The target was an L-rhamnose mutarotase from Clostridia, possibly a single domain of the full protein. The site, approached by a nanobody (VHH), comprised a helical surface and an adjoining loop. Every effect on binding described here came from a calculated assessment of the interface, and neither the structures nor the outcomes were measured experimentally.

Target sequence: MKKYCIVNEIKPERFEEYVNAHLHPWDELLECLKAAGTKEEYIFMLGNKALVFVECEDMKTYTEKFGKSEVGKKWLEYVADFIEESPFADASGKARDDVNGLRKVFDLNQQLAGKFEEN

Starting nanobody sequence: EVQLVESGGRLVRTGGSLRLSCAASGRDFSDYYMGWFRQAPGKEREVVAAISLSGKNTWHADFVKGRFTISRDNAKNTVYLQMNSLKPEDTAVYYCAALDFRNFVYTEIYWGQGTQVTVSS

In silico complex, binder last:
């Protein structure tokens, strides 16, 4: 299992809509995420930034099973309107580096097992 | 795999208009976020505009907001950039881009070959 943390900048004027969408998600979204093999997913807010934690087999599998599903596409399209930056670029408009979310620097169970991996 | 071919770049006068097209080959065009980037000599490639899978959501860079409009026609596997009120600083090679999901695991943005836009004084 791999662990990812992705940061999305939320439009300040749409902040409450973003939060409410995730407090009250569609049942079919939850089923779709589980069927796609998502082990855990959390979203934390830091100001207008959404910190999205995903634990799954890998992001390629997550994309194929959730991102390209009919429910996944509808959900991502629905929430895209709340997000400040484009899928191609950070909030400043620069093309995204292929750095995959935030760098993981500690994982208790991996450290205990002597097998730490940065994702 | 998707292949992208841009067209429509040419020399235009300041204040003029131009429409760029990008034809995508391959099935499942509607599964890709599409975008336009540009690169002027000596500068980094920068996002100009992007559009969601269905076309419902669009993003435009501040330096083109109100002047450029991205759109897509999923039936024709084509994405467009309507460029109005062109300025000399819009001179660049414009690239069509496709992204399978908004992130990293693929690390792949599929790029076209680029089309040159030149805006004269």

Residues were numbered sequentially along each chain, not by an antibody scheme. In the starting model, target Phe88 in the loop was surrounded by binder Tyr33, Phe37, Ala50, Ala97, Leu99 and Ile109, while binder Trp59 lay against target Ala80 and Glu85 to Pro87. On the helical surface, binder Ser52 and Ser54 hydrogen-bonded to target Glu77, and binder Asp31 and Asp100 formed salt bridges with target Lys73 and Lys68, respectively. This nanobody was the first working design, meaning the best so far, on which each trial was built and against which it was judged.

Trial 1 changed leucine 99 to phenylalanine in CDR3, and predicted binding was reduced. The leucine had rested against target Pro87 and Phe88. The variant could not be placed reliably, so its contacts were unknown, but a larger, rigid ring may have fitted this space less well. The mutation was dropped.

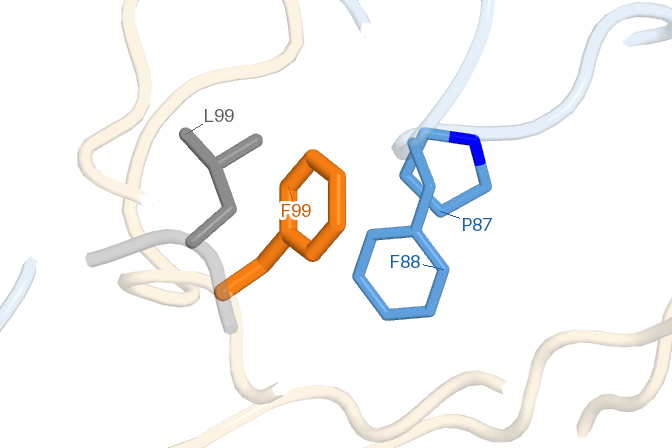
Leucine 99 to phenylalanine beside target Pro87 and Phe88, with the old side chain in gray, the new one in orange and target residues in blue. Dashes in these pictures mark polar contacts in a single prediction; the discussion ignores those that don't recur across predictions.

In trial 2, serine 52 to glutamate in CDR2 made the nanobody far less likely to bind, by the model. The serine had hydrogen-bonded to target Glu77, and no dependable complex emerged for the variant. Glutamate probably both removed a hydrogen-bond donor and brought a negative charge up to another carboxylate. Serine was retained.

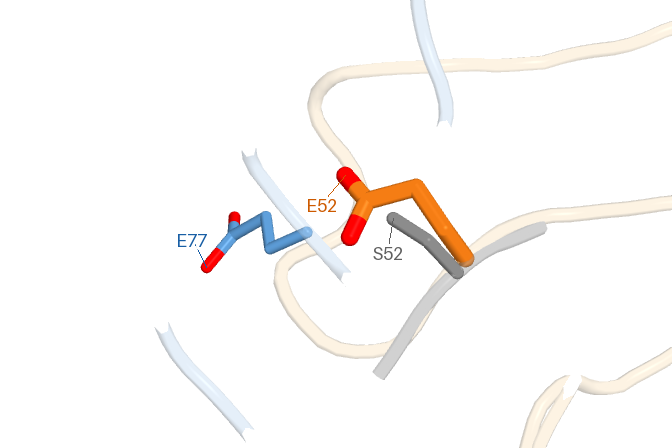
Serine 52 to glutamate, shown with target Glu77.

Trial 3 mutated glycine 35 to methionine in CDR1, and predicted affinity fell sharply. The glycine had only grazed target Phe88, and the variant had no trustworthy placement. The absence of a side chain here plausibly left room for the target's ring, which methionine would have crowded. The starting nanobody remained the working design.

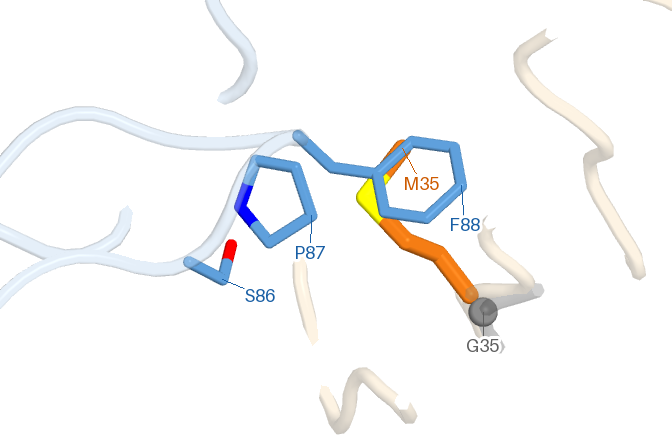
Glycine 35 to methionine, with the variant laid onto the earlier design's pose near target Ser86, Pro87 and Phe88.

With asparagine 57 to threonine in CDR2, trial 4 outperformed the working design in silico. The asparagine had hydrogen-bonded to the backbone of target Glu77 and touched target Ala80 and Asp81, whereas threonine kept only the Ala80 contact. This smaller footprint did not explain the gain, although a short, beta-branched residue may have suited the local backbone better. Binder Thr57 was carried forward.

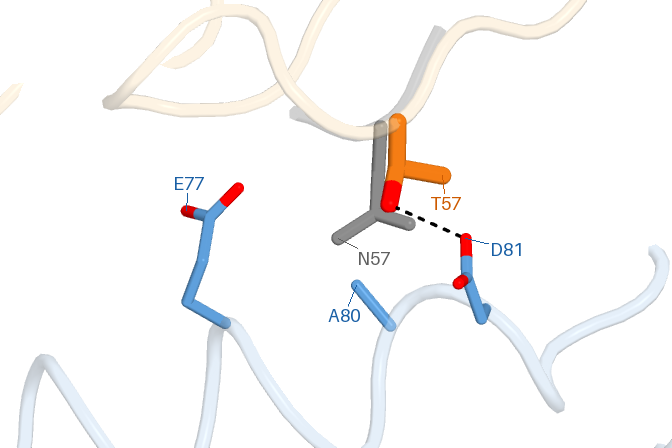
Asparagine 57 to threonine, with target Glu77, Ala80 and Asp81.

Trial 5 repeated leucine 99 to phenylalanine on the new working design, and predicted affinity fell. The ring met target Phe88 but missed Pro87, which leucine had reached. Binder Phe104 gained contacts with target Ala80, Ile83 and Pro87, but binder Tyr33 left Pro87, and the framework lost interactions with target Gly93 and Lys94. The bulkier residue appeared to disturb the seating of the target loop, and leucine stayed.

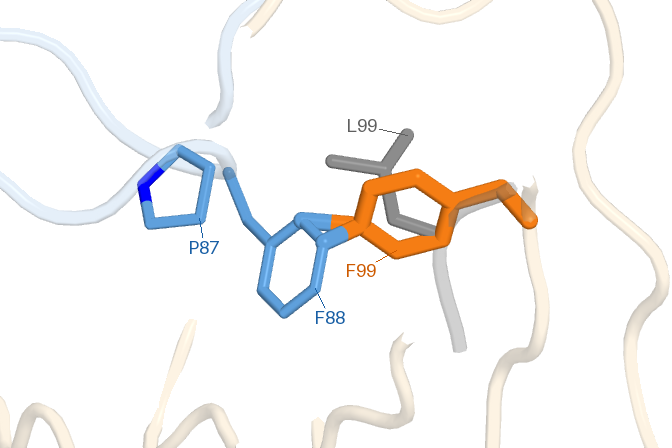
Leucine 99 to phenylalanine, drawn with target Pro87 and Phe88.

Methionine 34 to valine in CDR1, tested in trial 6, underperformed in silico. Both residues made only marginal contact with target Phe88. Binder Ser54 gained packing against target Glu77, while binder Val47 and Glu44 lost contacts with target Gly93 and Lys94, respectively. Because this position usually faces the nanobody core, the effect may have been indirect, through altered support for CDR1. The mutation was not kept.

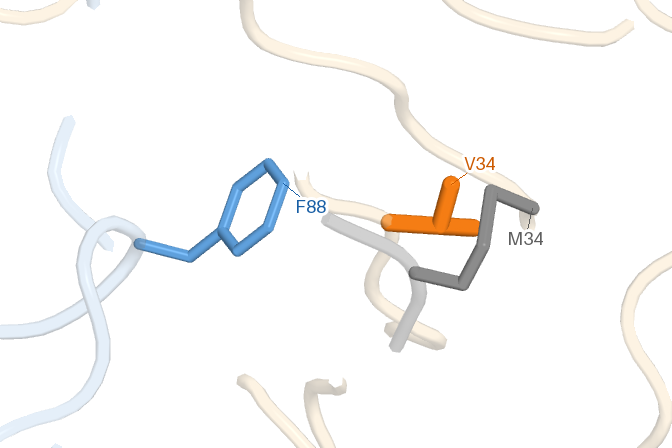
Methionine 34 to valine, shown with target Phe88.

Trial 7 changed alanine 97 to glutamine at the base of CDR3, and predicted binding was greatly reduced. Glutamine still touched target Phe88, but binder Ile109 no longer did, and binder Glu44 lost its packing against target Lys94. A new contact between binder Tyr106 and target Val99 did not compensate. A long polar side chain was probably ill suited to the tight, nonpolar space around the target's ring, and alanine was retained.

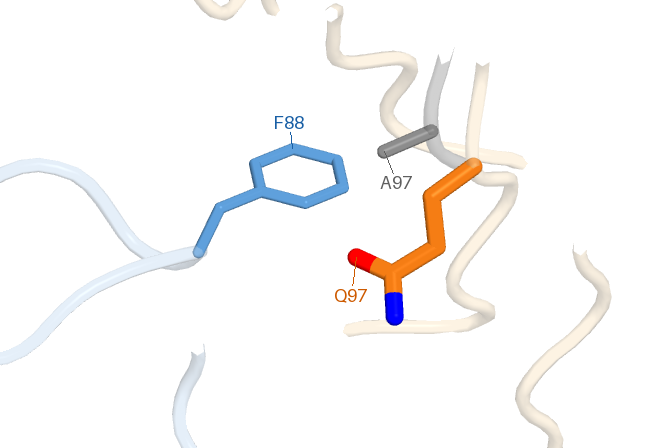
Alanine 97 to glutamine beside target Phe88.

Trial 8 combined tyrosine 33 to valine in CDR1 with phenylalanine 104 to asparagine in CDR3, giving a design less likely to bind, by the model. Valine preserved the tyrosine's contacts with target Pro87 and Phe88. Binder Phe104 had brushed target Ile6, Val99 and Asn100, whereas asparagine found no consistent partner, and framework contacts with target Gly93 and Lys94 were lost. Both mutations removed aromatic surface, but their effects could not be separated, and neither was adopted.

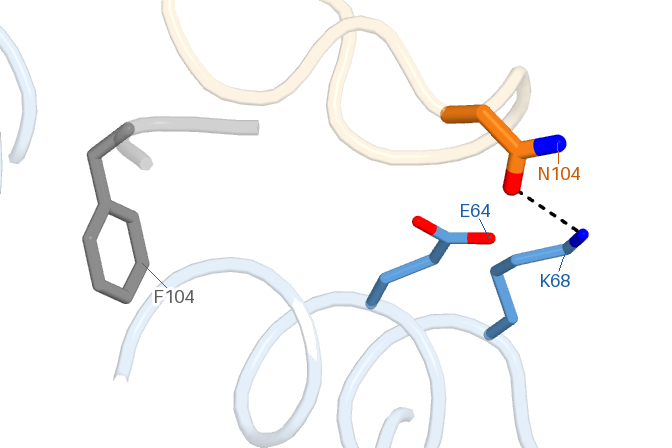
Phenylalanine 104 to asparagine, with the old binder laid onto the new pose and target Glu64 and Lys68 drawn.

In trial 9, threonine 57 to tyrosine in CDR2 was paired with alanine 98 to valine in CDR3, and predicted affinity fell steeply. The threonine had lain against target Ala80, and the alanine at the fringe of target Phe88. With no reliable model of the variant complex, this trial alone could not assign the loss to either mutation. Both were discarded.

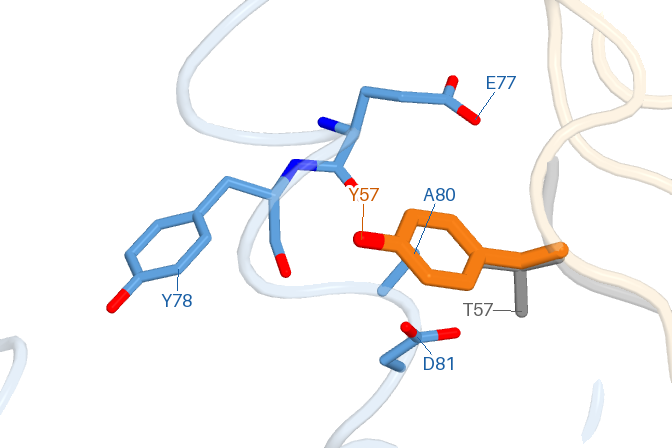
Threonine 57 to tyrosine, with the variant laid onto the earlier design's pose near target Glu77, Tyr78, Ala80 and Asp81.

Trial 10 tested alanine 98 to valine alone, and it underperformed by a wide margin in silico. Valine, like alanine, scarcely reached target Phe88, yet the nanobody shifted on the target. Binder Phe37 lost target Ala95, and binder Glu44 lost its salt bridge and packing with target Lys94. Branching at the base of CDR3 may have distorted the binding face. This mutation, again rejected, could have accounted for the preceding result, leaving the effect of binder Tyr57 unresolved.

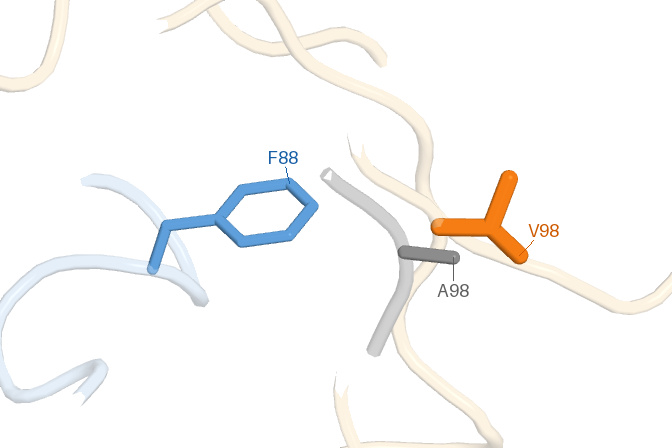
Alanine 98 to valine, shown with target Phe88.

Glycine 55 to arginine in CDR2 left the trial 11 design much less likely to bind, by the model. The glycine had made only glancing contact with target Glu77, and the variant could not be positioned with confidence, so contacts offered no explanation. The CDR2 turn may have needed a backbone conformation that glycine adopts more easily than arginine. Glycine stayed.

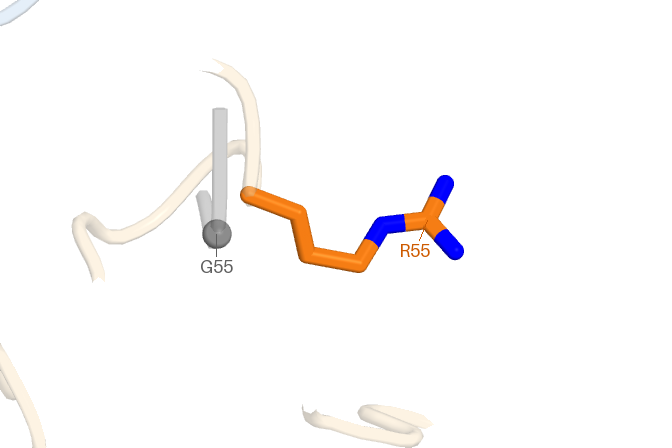
Glycine 55 to arginine, with no target residue close enough to be drawn.

Trial 12 introduced phenylalanine 101 to leucine and tyrosine 106 to proline, both in CDR3, and predicted binding was reduced. The phenylalanine had been loosely associated with target Leu76, and the tyrosine with target Met59, Val99 and Asn100. In the variant, leucine packed against target Pro87 and proline against target Val99. These firmer contacts did not account for the decline, which could not be traced to one mutation. The pair was set aside.

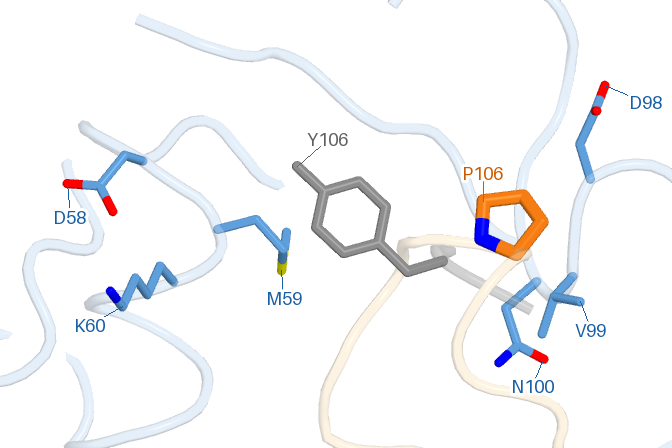
Tyrosine 106 to proline, with target Asp58, Met59, Lys60, Asp98, Val99 and Asn100.

In trial 13, phenylalanine 101 to glycine left predicted binding essentially unchanged. Either residue only skimmed target Leu76, and binder Ser54 gained packing against target Glu77. The ring apparently contributed little in this arrangement of CDR3. The working design kept its phenylalanine.

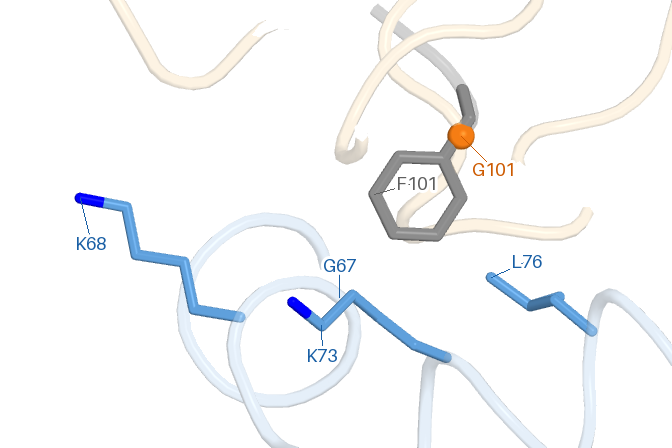
Phenylalanine 101 to glycine, with target Gly67, Lys68, Lys73 and Leu76.

Trial 14 changed arginine 102 to phenylalanine and asparagine 103 to leucine in CDR3, and predicted affinity rose. The arginine had lain against target Phe66, Gly67 and Leu76, and the asparagine had lacked a stable partner. Now phenylalanine reached target Ile83 and Pro87, while leucine covered target Leu76. Binder Phe101 also gained target Tyr62 and Thr63, and binder Asp100 packed against target Lys68. Hydrophobic side chains probably matched this largely nonpolar surface better, although neither mutation could be credited alone. Both entered the working design.

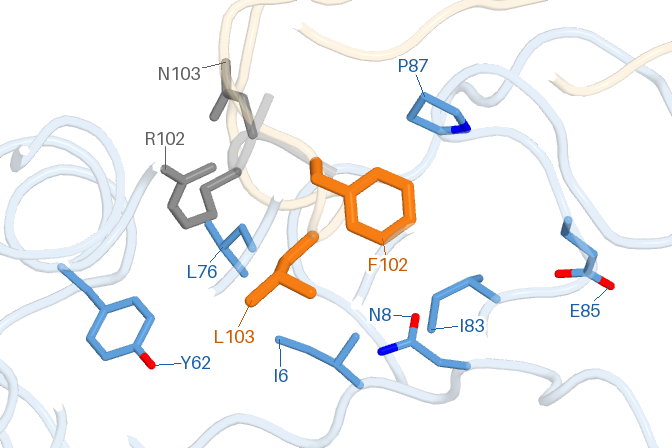
Arginine 102 to phenylalanine and asparagine 103 to leucine, with target Ile6, Asn8, Tyr62, Leu76, Ile83, Glu85 and Pro87.

Tyrosine 106 to proline was made alone in trial 15, and predicted binding improved. Where tyrosine had hardly met target Val99, proline packed against both Arg96 and Val99. Binder Lys56 gained a salt bridge to target Asp81, the backbone of binder Phe101 hydrogen-bonded to target Thr63, and binder Asp31 reached target Lys68. Some contacts were lost, including the hydrogen bond from binder Trp59 to the backbone of target Glu85. Proline may have restrained CDR3 in a favorable shape, and it was carried forward. The contrast with trial 12 could have reflected either the accompanying mutation there or the different residues at binder positions 102 and 103.

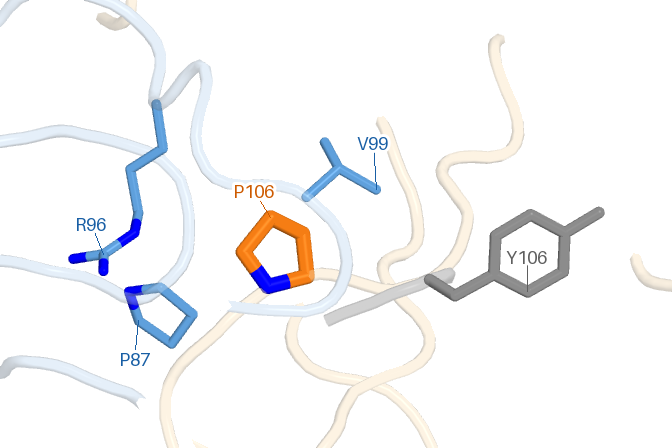
Tyrosine 106 to proline, with the old binder laid onto the new pose near target Pro87, Arg96 and Val99.

Trial 16, leucine 53 to phenylalanine in CDR2, underperformed in silico. The new residue kept the contact with target Lys73 and the backbone hydrogen bond to target Glu77, and added target Leu76. Gains elsewhere included a salt bridge from binder Arg27 to target Glu64. However, binder Lys56, Thr57 and Trp59 lost interactions with target Asp81, Ala80 and Ile83, respectively. The larger ring may have won its extra contact by displacing the rest of CDR2, and leucine was retained.

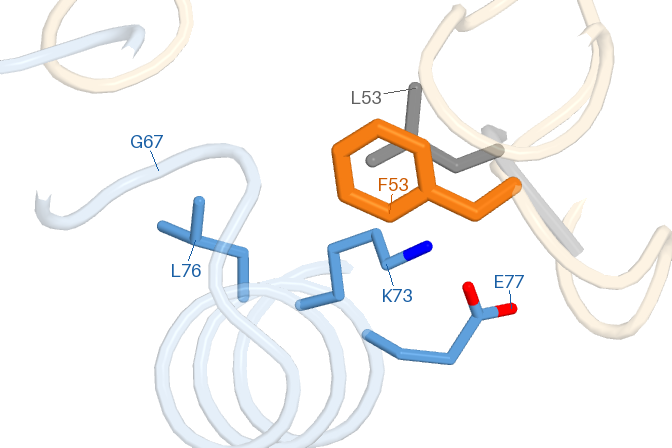
Leucine 53 to phenylalanine, with target Gly67, Lys73, Leu76 and Glu77.

Trial 17 mutated lysine 56 to arginine in CDR2, and predicted affinity stayed about level. The lysine's salt bridge to target Asp81 gave way to a faint contact with target Glu77, while binder Val47 gained a backbone hydrogen bond with target Gly93. Either the salt bridge mattered little or the changes offset each other. Lysine was kept.

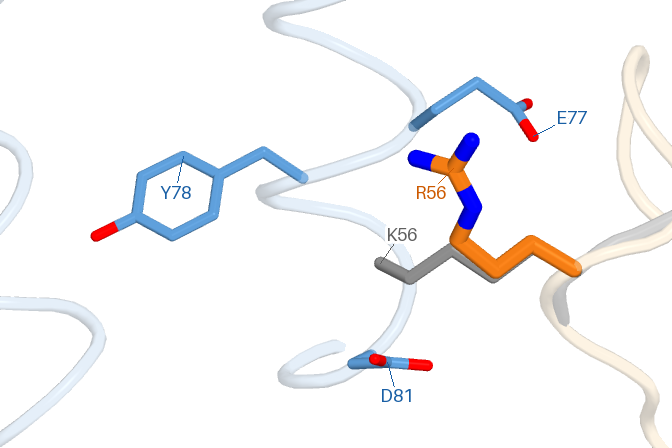
Lysine 56 to arginine, with target Glu77, Tyr78 and Asp81.

The best design overall was that of trial 15, which carried asparagine 57 to threonine, arginine 102 to phenylalanine, asparagine 103 to leucine and tyrosine 106 to proline. It far outperformed the starting nanobody in silico, and its interface was predicted with confidence.

Final nanobody sequence: EVQLVESGGRLVRTGGSLRLSCAASGRDFSDYYMGWFRQAPGKEREVVAAISLSGKTTWHADFVKGRFTISRDNAKNTVYLQMNSLKPEDTAVYYCAALDFFLFVPTEIYWGQGTQVTVSS

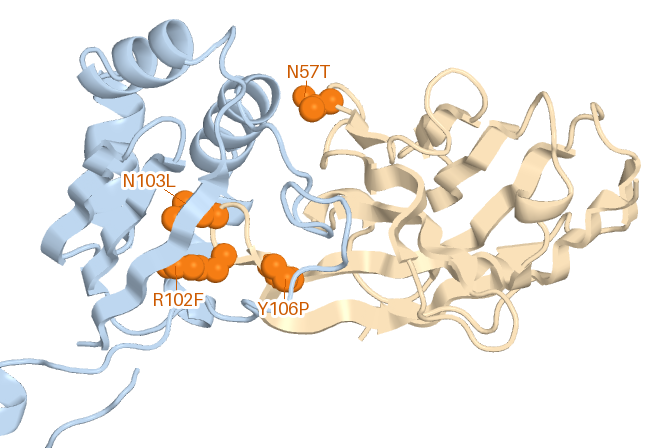
The whole final complex, with the target in pale blue, the binder in pale orange and side chains that differ from the start as orange spheres.

In the final model, the CDR3 contacts differed from those seen in trial 14. Binder Phe102 lay against target Tyr4, Ile6, Val54, Met59 and Tyr62, and binder Leu103 against target Ile6, Val52 and Tyr62, extending the interface onto the target's strands. Binder Phe104 covered target Leu76, Val79, Ala80 and Ile83.

Taken together, the predictions favored a binder that enclosed target Phe88 with nonpolar residues, namely Phe37, Ala50, Ala97, Leu99 and Ile109, with aromatic Tyr33 and Trp59 against target Pro87. At target Glu77, the favored design kept small hydrogen-bond donors, binder Ser52 and Ser54, and it met target Lys73 and Lys68 with acidic binder Asp31 and Asp100, although of these only Ser52 was varied. The predicted gains came from a compact threonine at binder position 57, a hydrophobic pair at 102 and 103, and proline at 106 alongside that pair. The predictions disfavored a negative charge facing target Glu77, large residues in place of binder Gly35 or Gly55, valine at binder position 34, and added bulk at binder positions 53, 97, 98 and 99, even where it created new contacts.